# Side-chain swaps in a minibinder against Porphyromonas TsaE

The target was the tRNA threonylcarbamoyladenosine biosynthesis protein TsaE from Porphyromonas.

Target sequence: MSAIKWGEDKAIVYGLDEISTVAKFLLNELGDTSVWLFDAPMGAGKTTLIKDLCHSLGVTEVTSSPTFAIVNEYHTDRGDAVYHIDAYRLETHDDLRNIGATDYLHSGDYCFVEWPALFIPFLPEKTARLRIEVDGDQRRLTLLDEATPFIYDPR

Starting binder sequence: GEEENEALYIELANEISYEVARIKAEEGLTIFEARSLYRRLARPLKIAYLARRAELRREAAEAAQ

Folding the sequences together gives this model.
């Protein structure tokens, strides 16, 4: 099996058929961090990757997109919560307060966040910031430092 | 107000997270043990935060009447 590993710029390149392997790699590398922020365009495969992350954590429930629900809460086979948050339809910091975003982000449970730009003032200090860029049938996932601004916004 | 209450909660939650990370490193806790410890230590803070948030929202609703 080909090894997925960080390149010199903290990036990995993969095809869509490798997403399950990437999910396992990322959990091994970033498992100490509960809040993961996905800076990626529409169609980048971030929802599929999040489903595979949930599966690797022991979620056996049917996972669905939270776009209309905003937040889906799943449970692992050990009883731990996992949150999948999709901010696509949110516009303001008050929207985030109204859904109780701070409660999820500081719960200690895994939170996988799509479209994370609005979340910045609510974040715990330790987060995993992941950018996914599309290049044809390949994806480039980069682990960002805190100084790097998010670039993908649904608006 | 609600924004100041939330900012204080975030600051204090981060202090708890730092202490849990230190304990995890020193005592060799697993990820699951560290998360359990965080939740136990953060519970009184979360209760206080939510109680104050509810009070602030009630006061705002009354002021709007």
């Amino acid at each position: 099996m080909s090894a997925i590993k960080w390149g010199e710029d903290k990036a990995i390149v993969y095809g869509l058929d490798e997403i399950s392997t990437v999910a396992k790699f990322l959990l091994n590398e970033l498992g100490d961090t509960s809040v993961w922020l996905f800076d990626a365009p529409m169609g980048a495969g971030k929802t599929t990757l999040i489903k595979d992350l949930c599966h690797s954590l022991g979620v056996t429930e049917v996972t669905s997109s939270p776009t209309f629900a905003i937040v889906n809460e799943y449970h692992t086979d050990r009883g731990d919560a996992v949150y999948h948050i999709d901010a696509y339809r949110l516009e303001t910091h008050d929207d985030l307060r109204n859904i109780g975003a701070t409660d999820y982000l500081h719960s200690g449970d895994y939170c996988f966040v799509e479209w994370p730009a609005l979340f910045i003032p609510f974040l715990p200090e330790k987060t995993a910031r992941l950018r996914i860029e599309v290049d044809g049938d390949q994806r480039r996932l980069t682990l960002l430092d805190e100084a790097t601004p998010f670039i993908y916004d649904p608006r | 107000g609600e924004e100041e209450n939330e900012a204080l909660y975030i600051e204090l939650a981060n202090e708890i997270s730092y202490e849990v990370a230190r304990i995890k490193a020193e005592e060799g806790l697993t990820i699951f043990e560290a998360r359990s410890l965080y939740r136990r230590l953060a519970r009184p803070l979360k209760i206080a935060y939510l109680a104050r948030r509810a009070e602030l929202r009630r006061e705002a609703a009354e002021a709007a009447q």

All structures and effects described here came from computational prediction, and none was measured.

## 1. Y9->F

Y9, on the binder's first helix, rested against T102 and H106 on a target helix, and the swap to phenylalanine removed only its hydroxyl. The predicted effect was strongly positive, and this mutant became the parent.

F9 touched the same two residues. The hydroxyl had shown no hydrogen bond to the target, so removing it may have saved the cost of partly burying an unpaired polar group.

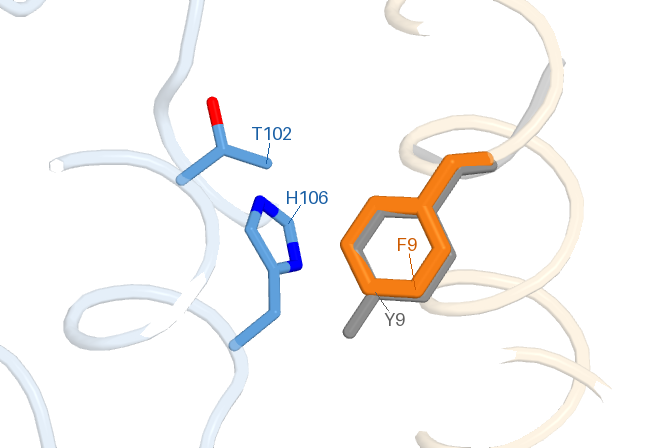
Y9->F beside target T102 and H106, with the old side chain in gray, the new one in orange and target residues in blue. Dashes in these pictures mark polar contacts in a single prediction; the description keeps to bonds found in a majority of the models.

## 2. F9->R/A13->S/F32->L

In the parent, F9 lay against target T102 and H106, A13 also touched H106, and F32 on the second helix leaned on target R78. Swapping all three had a large negative predicted effect, so the parent was kept.

The mutant could not be placed reliably on the target. Putting a charge and a hydroxyl into the nonpolar patch over H106 was a plausible cause, but no single swap could be blamed.

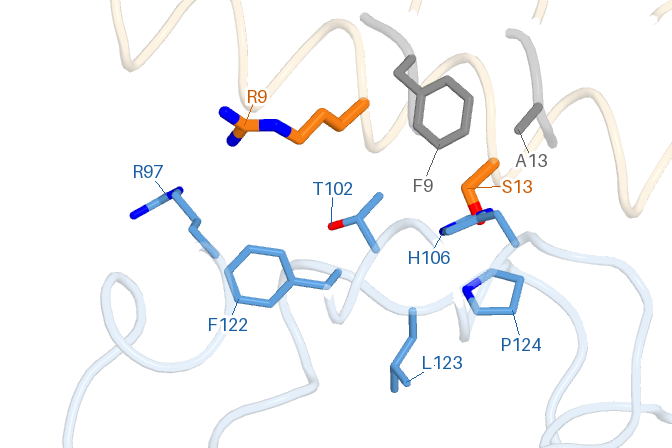
F9->R and A13->S, overlaid on the parent's pose, near target T102, H106 and F122.

## 3. E3->W

Binder E3, near the start of the first helix, formed a salt bridge with target R97. With tryptophan there, the predicted effect was neutral, and the swap was not kept.

W3 only grazed R97, and binder E6 lost its own bridge to that arginine too. Since both pairs went at no evident cost, they probably contributed little.

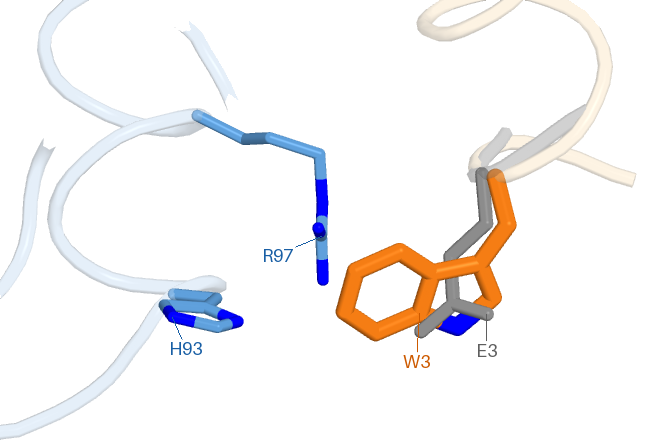
E3->W with target H93 and R97.

## 4. I31->R

Binder I31, on the second helix, sat against the target loop residues G31 and D32. Arginine in its place left the prediction essentially unchanged, and the parent stayed.

R31 preserved both contacts and added a salt bridge to D32. Its long aliphatic stem likely stood in for isoleucine, while the new charge pair may have only repaid the cost of shedding water.

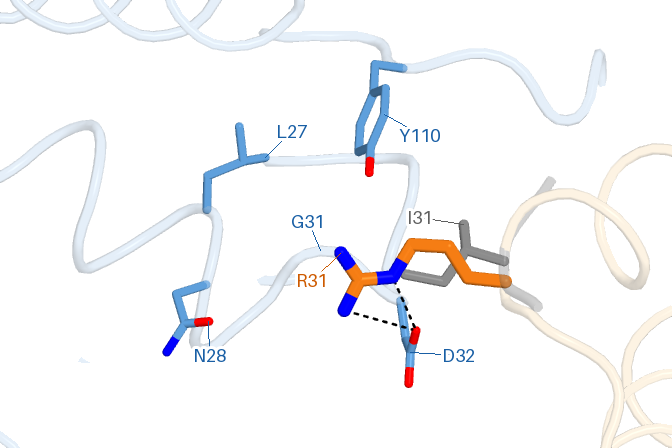
I31->R near target G31, D32 and Y110.

## 5. I31->Y

The same isoleucine over target G31 and D32 was next exchanged for tyrosine. The predicted effect was strongly negative, and I31 remained.

Y31 touched both loop residues and also target Y110. Elsewhere, binder R35 gained a contact with target G108, while binder Y38 lost its packing against target H106 and S107. The rigid ring may have nudged the helix out of position in a way that flexible arginine had not.

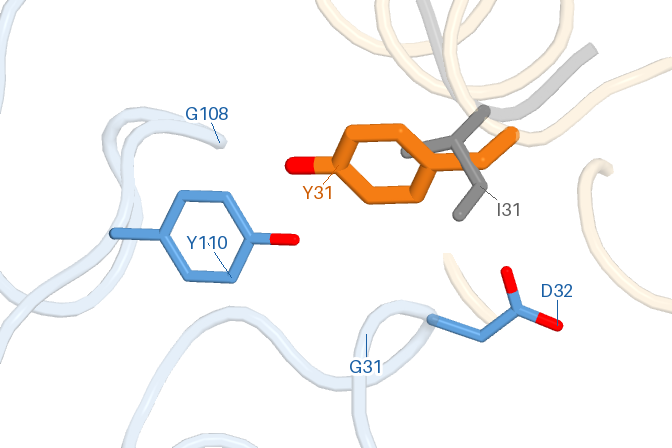
I31->Y among target G31, D32, G108 and Y110.

## 6. F32->E

Binder F32, whose ring lay against target R78, became glutamate. The predicted effect was negligible, so the parent kept its phenylalanine.

E32 still touched R78 and now formed a salt bridge with it, and binder R35 picked up a hydrogen bond to target S34. However, the new carboxylate also sat near target D80, so attraction and repulsion may have roughly cancelled.

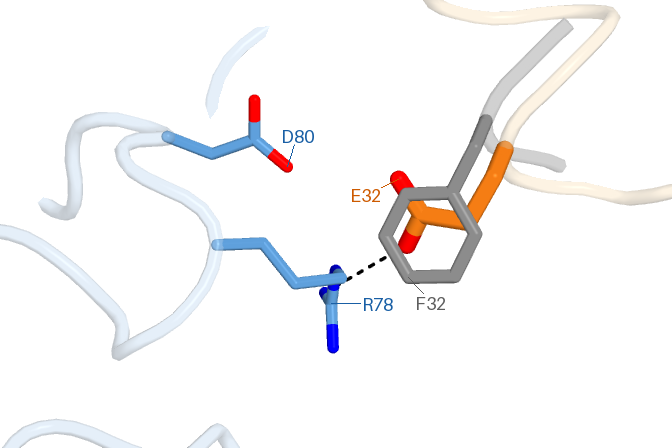
F32->E beside target R78 and D80.

## 7. N14->K

N14, on the binder's first helix, contacted target P124 and E125 and hydrogen bonded to the E125 backbone. Lysine here had a sharply negative predicted effect and was dropped.

No dependable bound arrangement emerged. Although lysine looked like a natural partner for a glutamate, the asparagine had been bonding to the main chain. That interaction depends on short reach and precise geometry, which lysine probably could not reproduce.

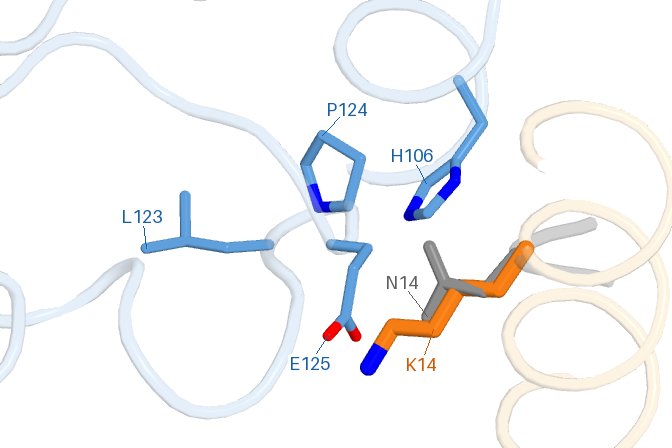
N14->K with target H106, L123, P124 and E125.

## 8. Y38->M

Binder Y38, on the second helix, lay across target H106, S107 and G108 and hydrogen bonded to the H106 backbone. For methionine, the predicted effect was large and negative, leaving the parent in place.

The modelled pose was too uncertain to read contacts from. Methionine offered neither a flat ring nor a hydroxyl, and either loss could have been responsible.

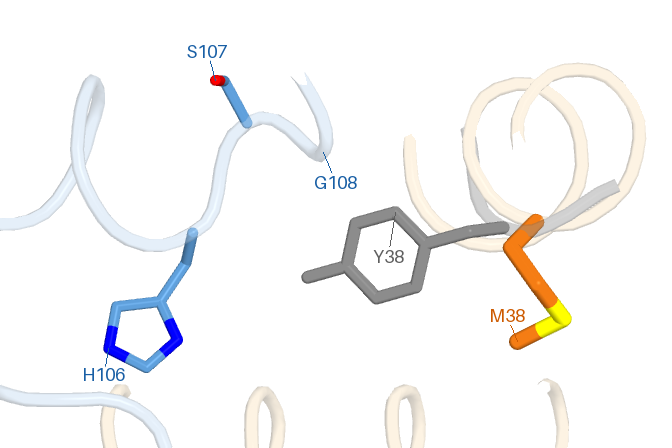
Y38->M, superimposed on the parent's pose, with target H106, S107 and G108.

## 9. R39->K

Binder R39, on the second helix, bridged two target acids, D80 on a strand and D109 in a loop. The swap to lysine conserved its charge. The predicted effect was strongly positive, and the mutant, carrying F9 and K39, took over as parent.

K39 retained only the D109 bridge, so the contacts did not explain the gain. Possibly the smaller charged group fitted more easily beside the loop.

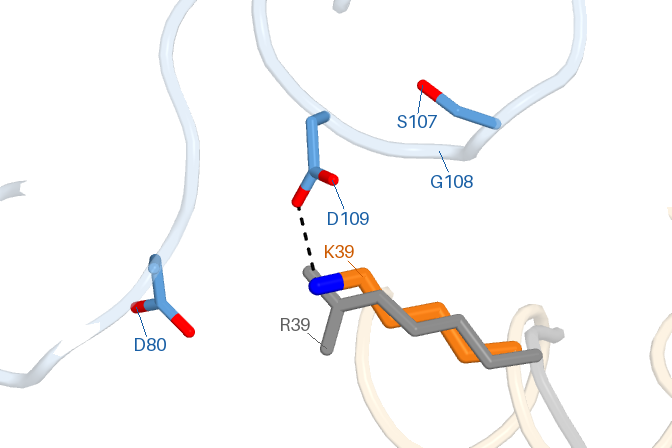
R39->K near target D80, S107, G108 and D109.

## 10. Y18->R

Binder Y18, one helical turn beyond N14, had no consistent contact with the target. Changing it to arginine had a positive predicted effect, and R18 joined the parent.

The new side chain formed a salt bridge with target E125. It likely helped by extending the edge of the interface without giving up an existing interaction.

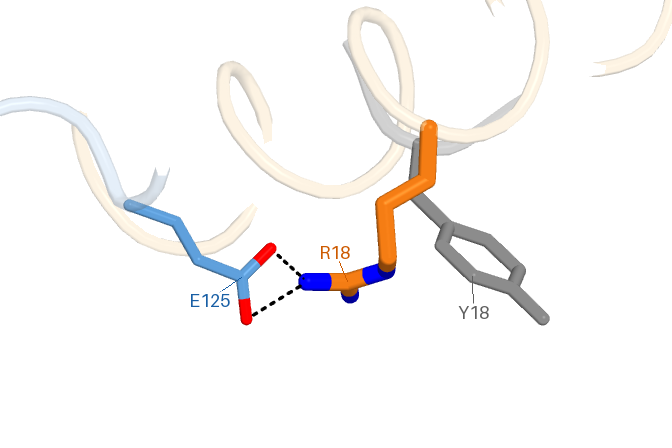
Y18->R with target E125.

## 11. L50->R

Binder L50, farther along the second helix, only brushed target D103. Arginine made no appreciable difference to the prediction, and the parent was retained.

R50 did form a salt bridge with D103. Binder R53 already paired with that aspartate, which may have left little for an additional partner to contribute on its own.

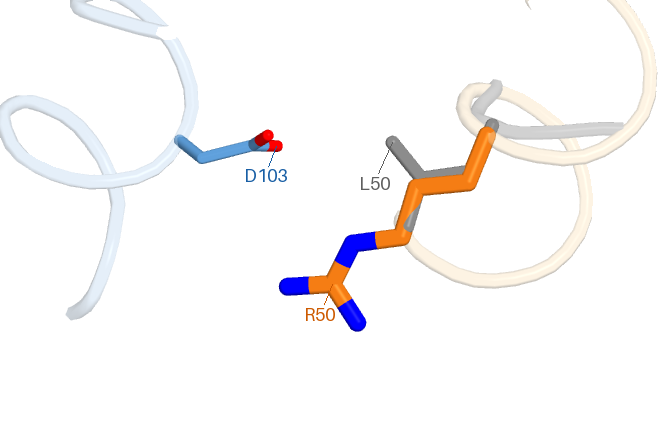
L50->R with target D103.

## 12. Y38->F

This swap removed the hydroxyl through which binder Y38 bonded to the backbone of target H106, leaving the ring that covered H106 through G108. The predicted effect was strongly negative, so tyrosine stayed.

F38 held on to all the packing, and binder K39 even gained a bridge to target D80, but the hydrogen bond was gone. That pointed to the hydroxyl as essential here. The same chemical change had been favorable at binder position 9, where the hydroxyl had no target partner.

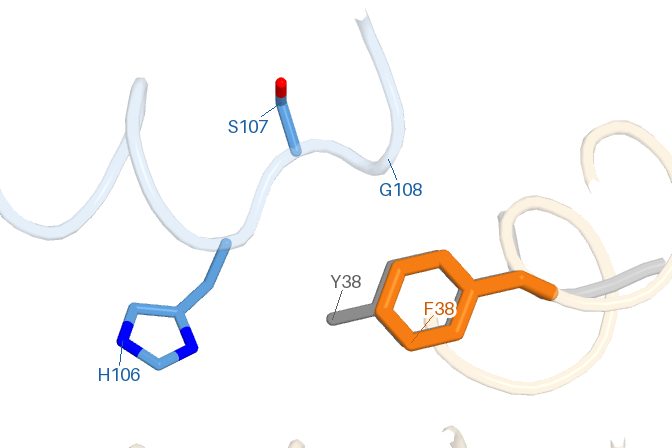
Y38->F against target H106, S107 and G108.

## 13. I31->Y

Tyrosine again replaced binder I31 over target G31 and D32, now in a parent containing K39 and R18. The predicted effect was negative, though less severe than before, and the swap was discarded.

Y31 reached target D32 and Y110 but no longer touched G31. Setbacks in two backgrounds suggested that a bulky ring suited this loop poorly.

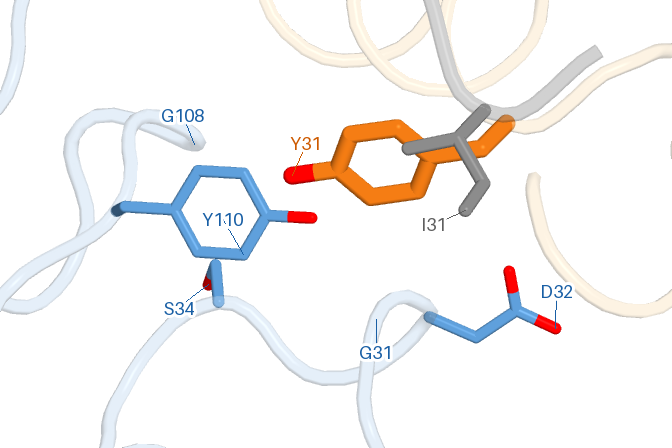
I31->Y near target G31, D32, S34 and Y110.

## 14. F32->E/K46->R/L50->R

Three swaps were combined on the binder's second helix. F32 had leaned on target R78, K46 had lacked a lasting target contact, and L50 had scarcely reached target D103. Together they had a positive predicted effect, and all three passed into the parent.

E32 paired with R78, still close to target D80. R46 and R50 both bridged to D103, and R46 also lay against target S107. Binder R53 gave up its D103 bridge, while binder F9 gained packing on D103, binder R35 a hydrogen bond to the target G31 backbone, and binder K39 a bridge to D80.

E32 and R50 had each been neutral alone, so R46 was a tempting explanation. It was never tested separately, however, and the benefit may have needed the combination.

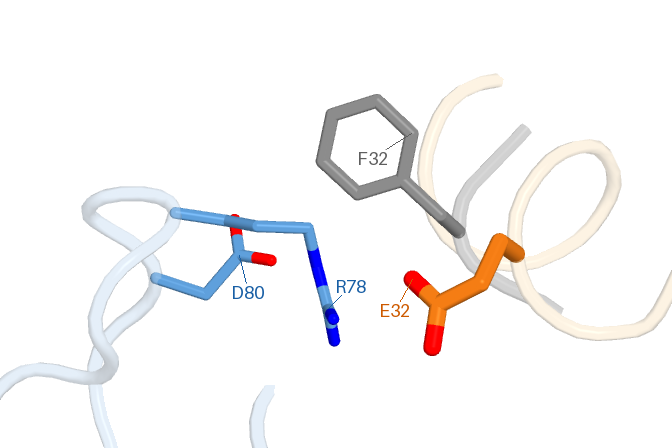
F32->E with target R78 and D80.

## 15. R18->K

Binder R18, the salt-bridge partner of target E125, was shortened to lysine. The predicted effect was neutral, and arginine was kept.

K18 made only marginal contact with E125. The earlier gain at this position may therefore have owed more to a nearby positive charge, or to removing tyrosine, than to one particular bridge.

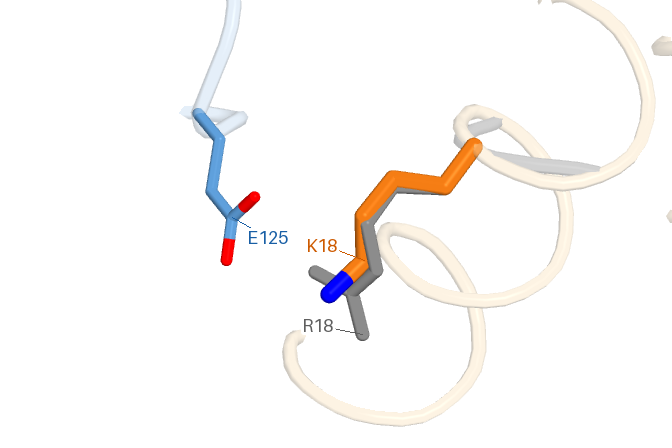
R18->K beside target E125.

## 16. A13->V/R18->K/Y38->F

In the parent, A13 touched target H106, R18 paired with target E125, and Y38 covered target H106 through G108 while bonding to the H106 backbone. The triple swap produced a large negative predicted effect and was not carried forward.

V13 still touched H106, K18 bridged to E125, and F38 packed without the hydrogen bond. Binder F9 lost contact with target D103. The missing hydroxyl was the likeliest cause, since Y38->F alone had been very costly and R18->K neutral. Valine's share remained unknown.

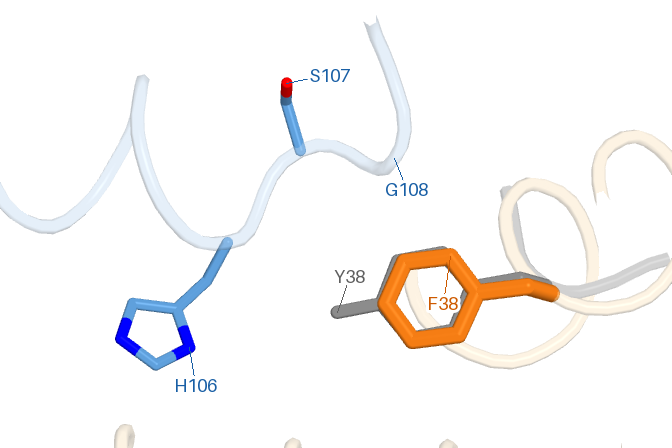
Y38->F from the triple mutant, with target H106, S107 and G108.

## 17. Y38->Q

Glutamine, a polar residue without a ring, replaced binder Y38 at its site on target H106, S107 and G108. The predicted effect came out negative, and the parent stood.

Q38 barely reached G108 and made no bond to the H106 backbone, probably because it was too short. Tyrosine seemed to work by using its ring to hold a donor in the proper spot. The contacts did not explain why glutamine cost less than phenylalanine.

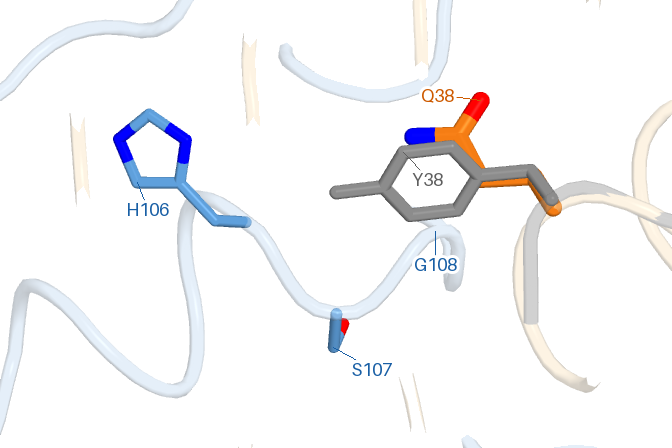
Y38->Q with target H106, S107 and G108.

## 18. E3->Y

Binder E3, which lay against target R97 and formed a salt bridge with it, became tyrosine. The prediction hardly moved, so glutamate remained.

Y3 stayed in contact with R97 and traded the bridge for a hydrogen bond to target D94. As with tryptophan, the result suggested a tolerant position at the rim.

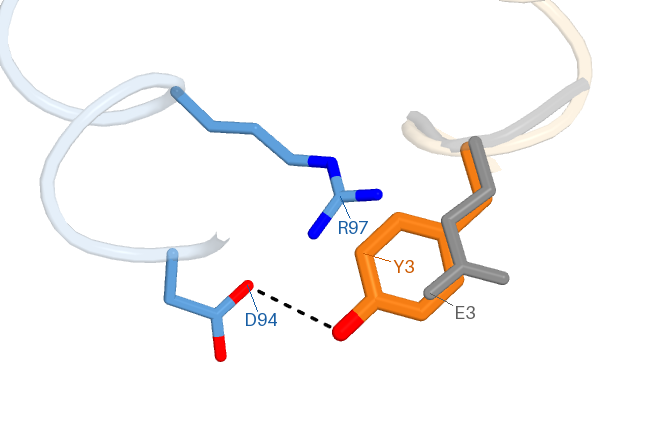
E3->Y near target D94 and R97.

## The best design and what the target wants

The best design was mutant 14, which carried Y9->F/Y18->R/F32->E/R39->K/K46->R/L50->R relative to the start. Their combined predicted effect was strongly positive, and the interface was modelled with confidence.

Final sequence: GEEENEALFIELANEISREVARIKAEEGLTIEEARSLYKRLARPLRIAYRARRAELRREAAEAAQ

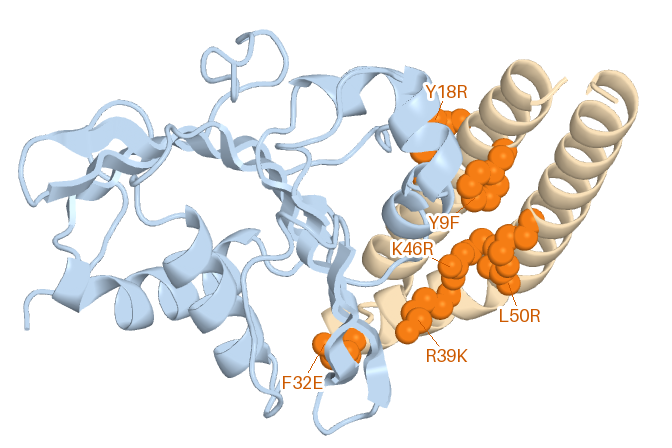
The whole final complex, with the target in pale blue, the binder in pale orange and side chains that differ from the start as orange spheres.

The predictions favored a binder centered on the target stretch from T102 to Y110. On the first helix, that meant nonpolar F9, I10 and A13 around target H106, with phenylalanine much preferred to tyrosine at position 9. On the second, it meant Y38 bonding to the H106 backbone and lysine at position 39 facing target D109. Binder N14 appeared to be another anchor, through the backbone of target E125. Binder R35 bonded to target G31, G108 and Y110, but like I10 it was never varied.

Around that core, the predictions favored complementary charges: arginine or lysine at binder position 18 near target E125 and, as a set, binder E32 by target R78 with binder R46 and R50 by target D103. An added salt bridge alone was often neutral, and binder position 3 accepted glutamate or a large aromatic residue alike.

The changes predicted to be worth avoiding were tyrosine at binder position 31, where isoleucine or arginine served, lysine at 14, the combination F9->R/A13->S/F32->L, and every tested replacement of Y38.